Varying a minibinder against a Brevibacillus Rieske protein

The target is a Rieske domain-containing protein from Brevibacillus, or possibly one domain of it: MEGQFRMEHLVCERSRLVERKPVFVNVEGMDVGVVLIKDQVHAVENSCPHAEGPVCLGDVSNRVRMKLDENKLNRGEYASPDEVNIVCPWHGLEFDIASGVCTADSRFKLHKLAAIERDGKIYISL

The starting design is a 70-residue minibinder: QSEYERKLEKAKRRARNIKFQNPEVKRLMWRFVRAIERGIKSGDERKLEILLKFMLGGGSFSIAQNVLNQ

Structure prediction before any mutation:
């Protein structure tokens, strides 16, 4: 039985990445989205764990949280400055890009890949 | 033939029900729907399998996008 290989795959020059705008590559049959968020490169399999939708085509936005007063009453909403979500276009599940975890249902988690920055280039490791 | 037409209707529902405000993604999904319609009329089964696999799940976006642009 042939063993599984772990290889670095060139994606692009880092300078081609635009904040919150993904670049797509297919590596050995896996569809991968690579996106720059707050100067950090993230690589994610472009397949939503819920129904295999193209999650990386989704909106990238700061996480919205409820403001609750001391009586747990909703006083409005705010956009978290440090938490960034990506939202799958198929069913609207929202995933924290740092952890990959669905905010509403922790059973769903994105398949995140290692992104490697070296000599001005971006690679992914399967 | 009726199987492809059933899958086309599923793809249309997905394009209709996209959970967004991003009009570019919605337009892109409708381009895929139109390509599937043309593939059914022309009998291009290879294109149909790639496009339908993407639209209905389990398929590569980048491969489907390449087929769409041919």
């Amino acid at each position: 039985m042939e063993g599984q290989f772990r290889m670095e795959h060139l994606v692009c020059e880092r300078s081609r990445l635009v904040e919150r705008k993904p670049v797509f590559v297919n590596v050995e049959g896996m569809d991968v989205g690579v996106v720059l968020i707050k100067d950090q490169v993230h690589a994610v399999e472009n397949s939503c764990p819920h129904a295999e939708g193209p999650v990386c085509l989704g909106d990238v936005s700061n996480r919205v949280r409820m403001k609750l007063d001391e009586n747990k009453l909703n006083r409005g909403e705010y956009a978290s400055p440090d938490e960034v979500n990506i939202v799958c276009p198929w069913h609207g599940l929202e995933f924290d890009i740092a952890s990959g975890v669905c905010t509403a249902d922790s059973r769903f988690k994105l398949h995140k890949l290692a992104a490697i920055e070296r000599d001005g280039k971006i690679y992914i490791s399967l | 033939q009726s199987e492809y037409e059933r899958k086309l209707e599923k793809a249309k529902r997905r394009a209709r029900n996209i959970k967004f405000q991003n009009p570019e993604v919605k337009r892109l999904m409708w381009r895929f729907v139109r390509a599937i319609e043309r593939g059914i009329k022309s009998g291009d089964e290879r294109k149909l399998e790639i496009l339908l696999k993407f639209m209905l799940g389990g398929g590569s976006f980048s491969i489907a996008q390449n087929v769409l642009n041919q």

The site includes the target's loop residues Pro89, Trp90 and His91, a loop and helix region around Pro54, Leu57 and Asp59, and strands carrying Phe24, Val25, Asn26 and Asp31. The binder meets it mainly with the end of helix 1, the following loop and the start of helix 4. All structures and outcomes here are computer predictions, with nothing measured in a lab. Each step is compared with the current lead, the best design so far.

Step 1. What does Asn22Pro do in the binder's loop after helix 1?

Result: Predicted binding is about the same, and the start remains the current lead. Proline rests against target Asp59, which asparagine only grazes, but binder Lys19 loses its backbone hydrogen bond to target Pro89, and some nearby packing goes too. Gain and loss may cancel.

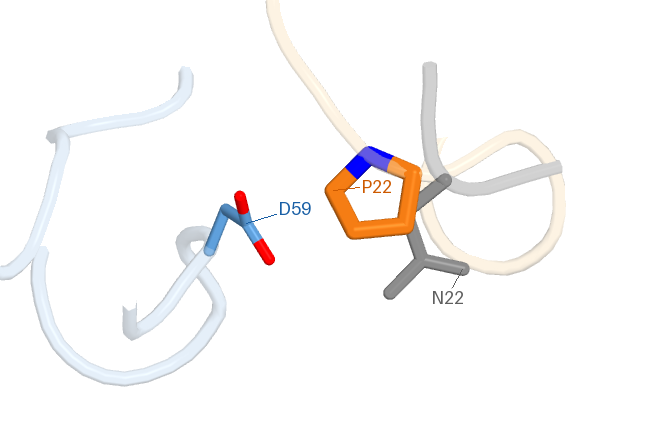
Asn22Pro beside target Asp59, with the old side chain gray, the new one orange and the target blue. Throughout, dashed lines are the polar contacts of just the one model drawn; the text counts only contacts that most of the models share.

Step 2. How does Arg14Leu fare in helix 1?

Result: It ranks far lower. Arginine lies against target Trp90, and with leucine the binder cannot be placed reliably. Arginine's long, flat-ended, charged side chain probably suits that aromatic ring better than a short, branched one.

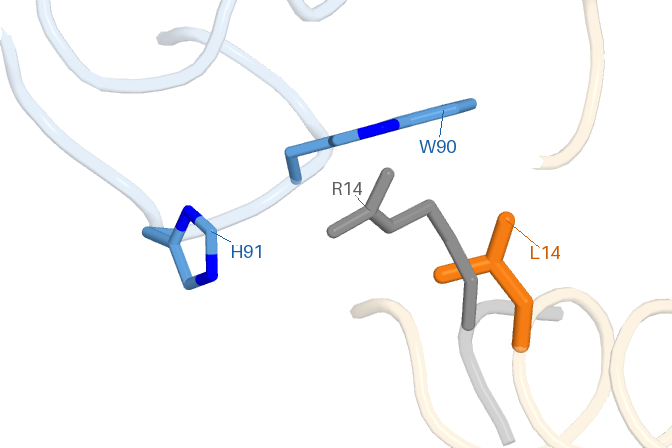
Arg14Leu with target Trp90 and His91.

Step 3. What follows from Phe61Ala in helix 4?

Result: This variant is expected to be a much weaker binder. Phenylalanine contacts target Phe24 and Leu57 while its backbone hydrogen-bonds to target Asp31. Alanine gives no dependable pose, plausibly because it leaves that hydrophobic patch uncovered.

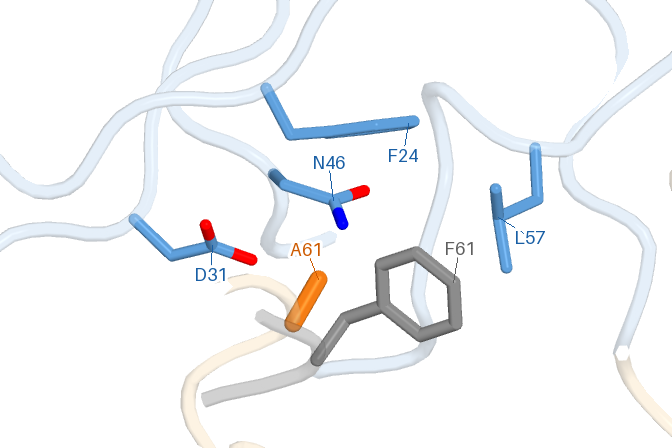
Phe61Ala with target Phe24, Asp31, Asn46 and Leu57.

Step 4. What about Lys19Pro in the loop?

Result: Predicted binding is weaker. Lysine sits against target His91 and Gly92 and makes a backbone hydrogen bond to target Pro89. The variant's placement is uncertain. Proline restricts the backbone and lacks an amide hydrogen, so it may disrupt this pairing.

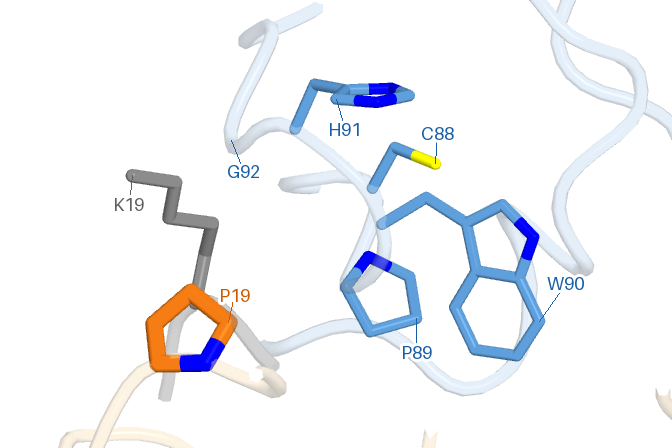
Lys19Pro with the target stretch from Cys88 to Gly92.

Step 5. What does Ser62Val do in helix 4?

Result: Predicted binding is much stronger, and this becomes the current lead. Serine hydrogen-bonds to target Asp31 through side chain and backbone. Valine keeps the backbone bond and nestles against target Phe24, Val25, Asn26 and Asp31. This compact nonpolar packing seems to outweigh the lost hydroxyl bond and some lost packing by binder Phe20 and Ser60.

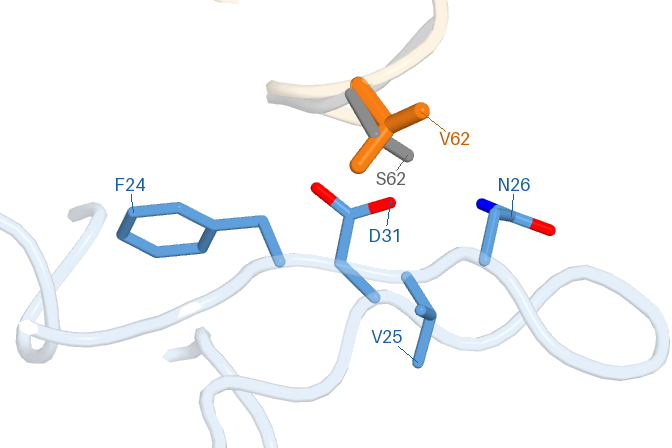
Ser62Val with target Phe24, Val25, Asn26 and Asp31.

Step 6. How does the charge reversal Arg16Glu in helix 1 compare?

Result: It ranks higher and joins Val62 in the current lead. Neither side chain makes lasting contact with the target, so contacts do not explain the gain. One possibility is a better charge balance on a helix rich in lysine and arginine.

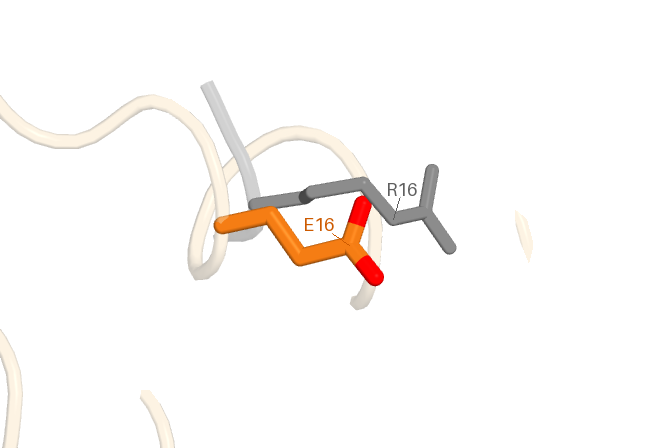
Arg16Glu, with no target residue near enough to draw.

Step 7. What happens with Val62His?

Result: The mutation is expected to hurt badly. Of valine's target partners, histidine keeps only Asn26, and the backbone bond to target Asp31 goes. Binder Ser60 also loses its hydrogen bond to target Asn26. The larger, polar ring probably fits poorly against the strands.

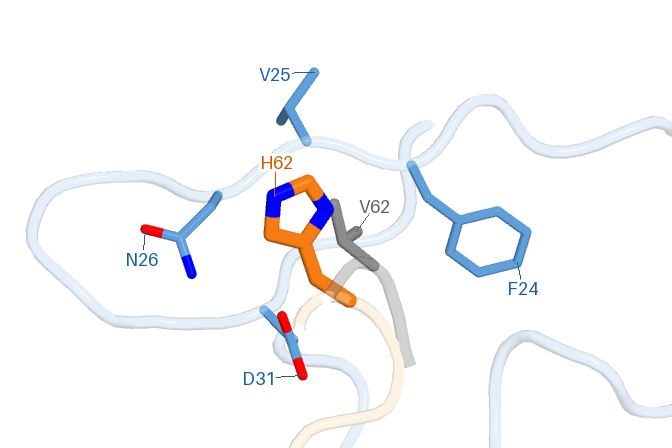
Val62His with target Phe24, Val25, Asn26 and Asp31.

Step 8. How does Phe61Met fare?

Result: It ranks far lower. Methionine still reaches target Phe24 and Leu57 and keeps the backbone bond to target Asp31, so the contacts leave the drop unexplained. A flexible chain may fill this patch less well than a rigid ring.

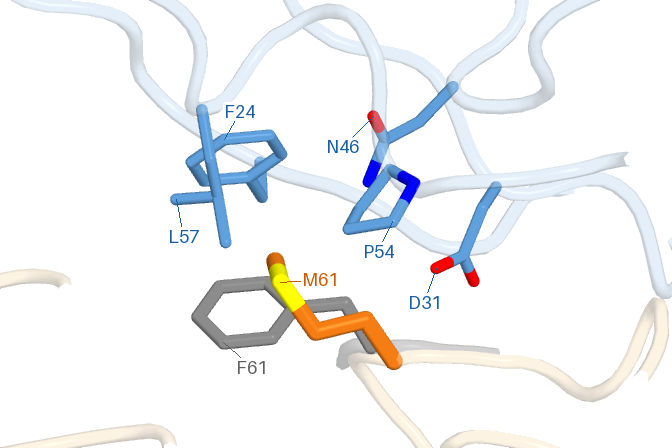
Phe61Met with target Phe24, Asp31, Asn46, Pro54 and Leu57.

Step 9. What is the effect of Asn22Gly in the loop?

Result: Predicted binding is much weaker. A glancing contact with target Asp59 becomes a backbone hydrogen bond, and binder Phe20 and Gln21 gain packing. These additions do not account for the outcome, though glycine may make the loop more flexible and costlier to hold in place.

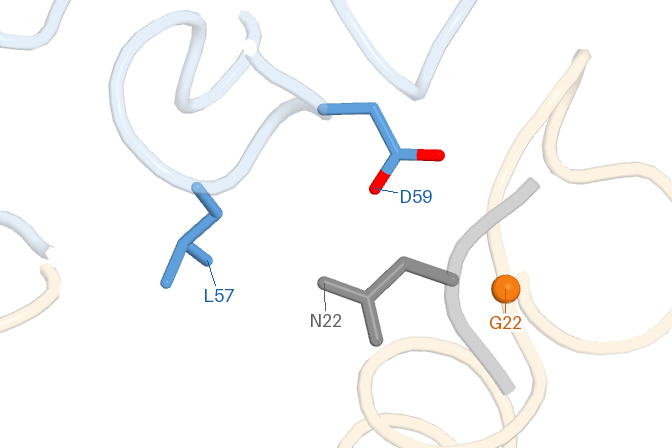
Asn22Gly with target Leu57 and Asp59.

Step 10. What does Lys19Trp do?

Result: The design is expected to be a far weaker binder. Like lysine in the current lead, tryptophan bonds to the backbone of target Pro89 and touches target Pro89, His91 and Gly92. The unchanged contacts offer no reason, but the added bulk or lost charge could matter.

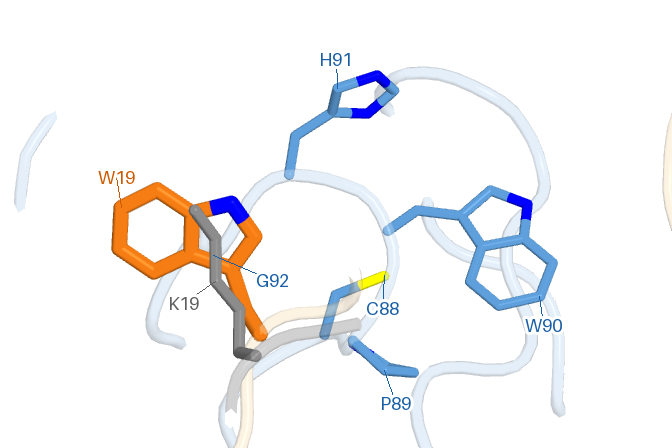
Lys19Trp with the target stretch from Cys88 to Gly92.

Step 11. How does Phe61Asn compare?

Result: It ranks far lower. No trustworthy pose emerges, and a small polar amide is probably a poor substitute for the ring against target Phe24 and Leu57. Together with alanine and methionine, this suggests that both shape and hydrophobicity count here.

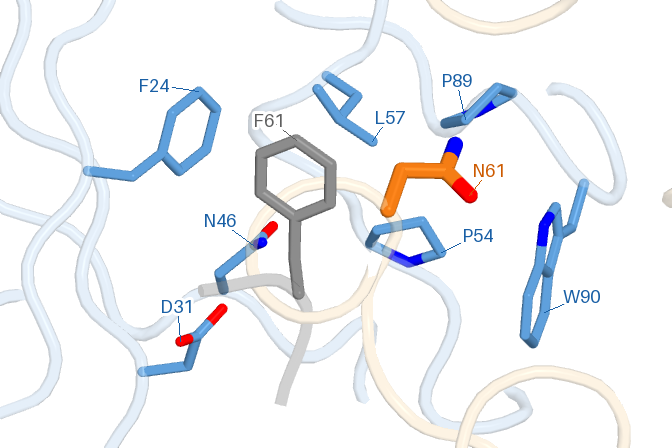
Phe61Asn laid onto the earlier design's pose, with target residues including Phe24, Asp31 and Leu57.

Step 12. What happens with Asn17Tyr at the end of helix 1?

Result: Predicted binding is much weaker. Asparagine just brushes target Pro89, while tyrosine finds no consistent partner. So small a contact change does not explain so large a drop.

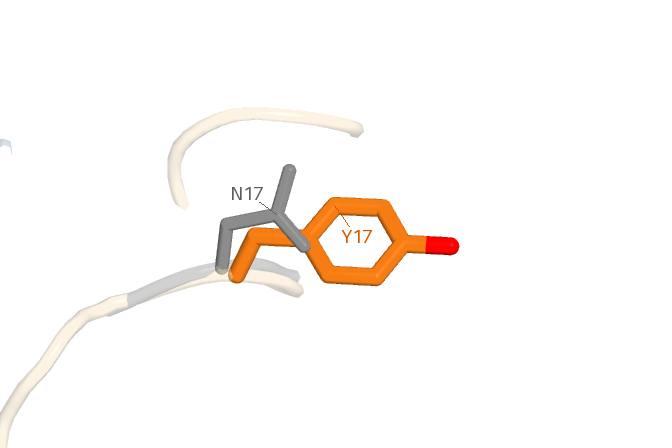
Asn17Tyr, with no target residue near enough to draw.

Step 13. And Asn17Arg at the same position?

Result: The ranking is essentially unchanged, and the current lead keeps Asn17. Arginine also gives up the light touch on target Pro89, suggesting that tyrosine's penalty comes from something else, perhaps its bulky ring.

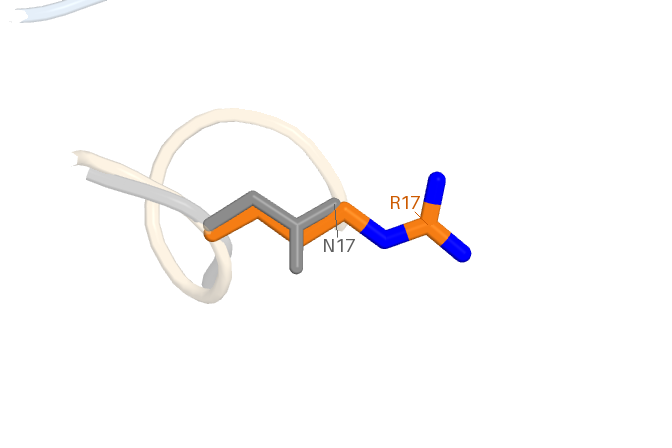
Asn17Arg, with no target residue within drawing range.

Step 14. What follows from Ile18Lys in the loop?

Result: It is expected to hurt a great deal. In the current lead, isoleucine lightly touches target Pro89 and Trp90, whereas lysine leaves the binder's position unresolved. A charge is probably unwelcome beside these largely nonpolar rings.

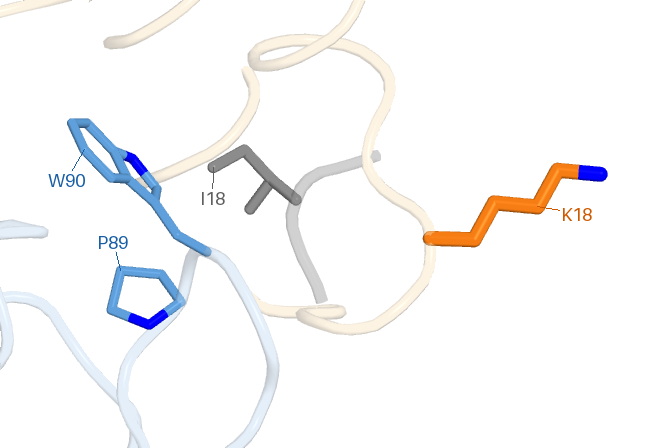
Ile18Lys laid onto the earlier design's pose, with target Pro89 and Trp90.

Step 15. What follows from Ile18Met?

Result: It is expected to help, and joins Glu16 and Val62 in the current lead. Methionine settles onto target Pro89, which isoleucine only skims, and binder Phe54 gains contact with target Leu57. A longer, unbranched nonpolar chain may reach the proline more easily.

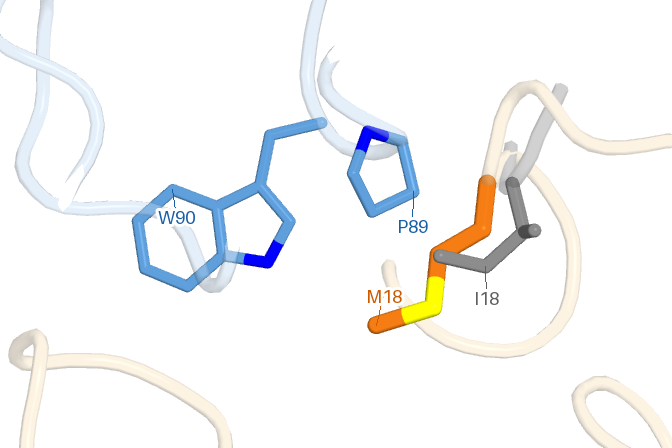
Ile18Met with target Pro89 and Trp90.

Step 16. How does Val62Leu fare?

Result: Predicted binding is far weaker. Leucine keeps valine's contacts, and the binder's own Val25 now reaches target Leu57. However, binder Lys19 and Phe54 lose their packing against target Pro89 and Leu57 respectively, and binder Ser60 loses its bond to target Asn26. The longer side chain may shift the binder across the site.

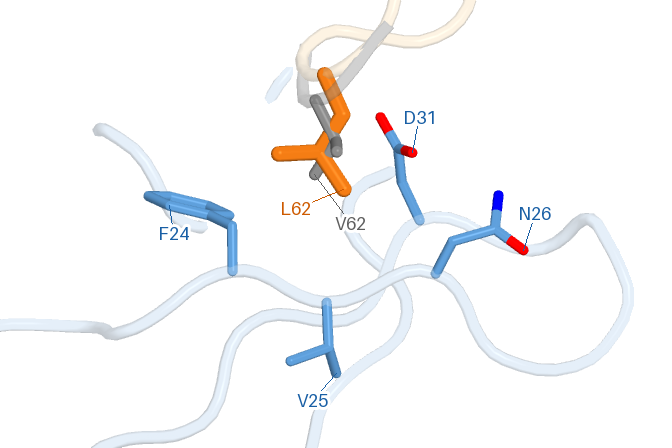
Val62Leu with target Phe24, Val25, Asn26 and Asp31.

Step 17. What does Val62Ser do?

Result: It ranks far lower. Serine regains its side-chain bond to target Asp31, keeps the backbone bond and touches target Phe24 and Val25, but packing against target Asn26 and Asp31 is lost. As in step 5, valine's fit appears to be worth more than the hydroxyl bond.

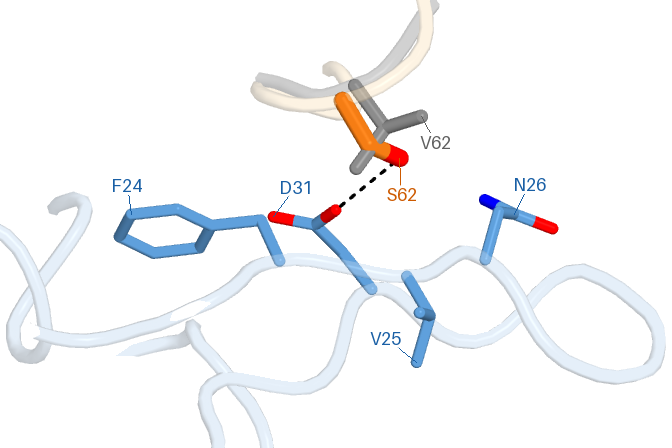
Val62Ser with target Phe24, Val25, Asn26 and Asp31.

The best design overall carries Arg16Glu + Ile18Met + Ser62Val, has a confidently predicted interface, and is expected to be a much stronger binder than the start: QSEYERKLEKAKRRAENMKFQNPEVKRLMWRFVRAIERGIKSGDERKLEILLKFMLGGGSFVIAQNVLNQ

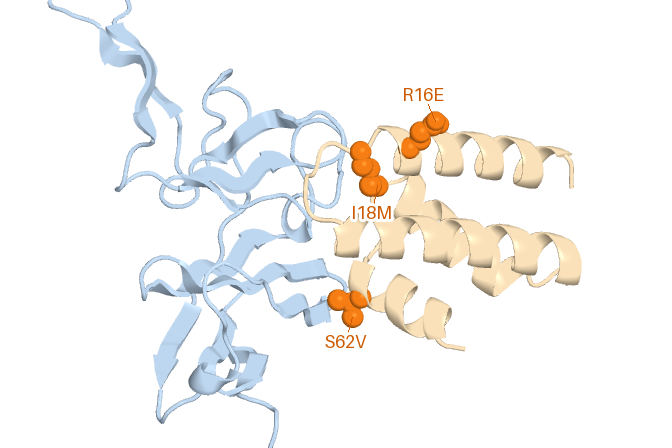
The final complex, with the target pale blue, the binder pale orange and the side chains that differ from the start as orange spheres.

Against the target's strands, the predictions favor an aromatic ring at binder position 61, covering target Phe24 and Leu57, and a small, branched nonpolar side chain at 62, where valine outranks serine, leucine and histidine. Both positions hydrogen-bond to target Asp31 through their backbones. Binder Ser60 adds bonds to target Asn26 and Asp31, and binder Phe54 covers target Pro54 and Leu57, though neither is varied here.

At the target's Pro89 loop, the predictions favor a binder with arginine at 14 against target Trp90, a flexible nonpolar methionine at 18, and lysine at 19 with its backbone free to pair. Away from the interface, they prefer glutamate to arginine at 16. They disfavor leucine at 14, tyrosine at 17, lysine at 18, proline or tryptophan at 19, glycine at 22 and loss of the ring at 61. Keeping or adding contacts is not enough for stronger predicted binding, since side-chain size, shape and flexibility also appear to matter.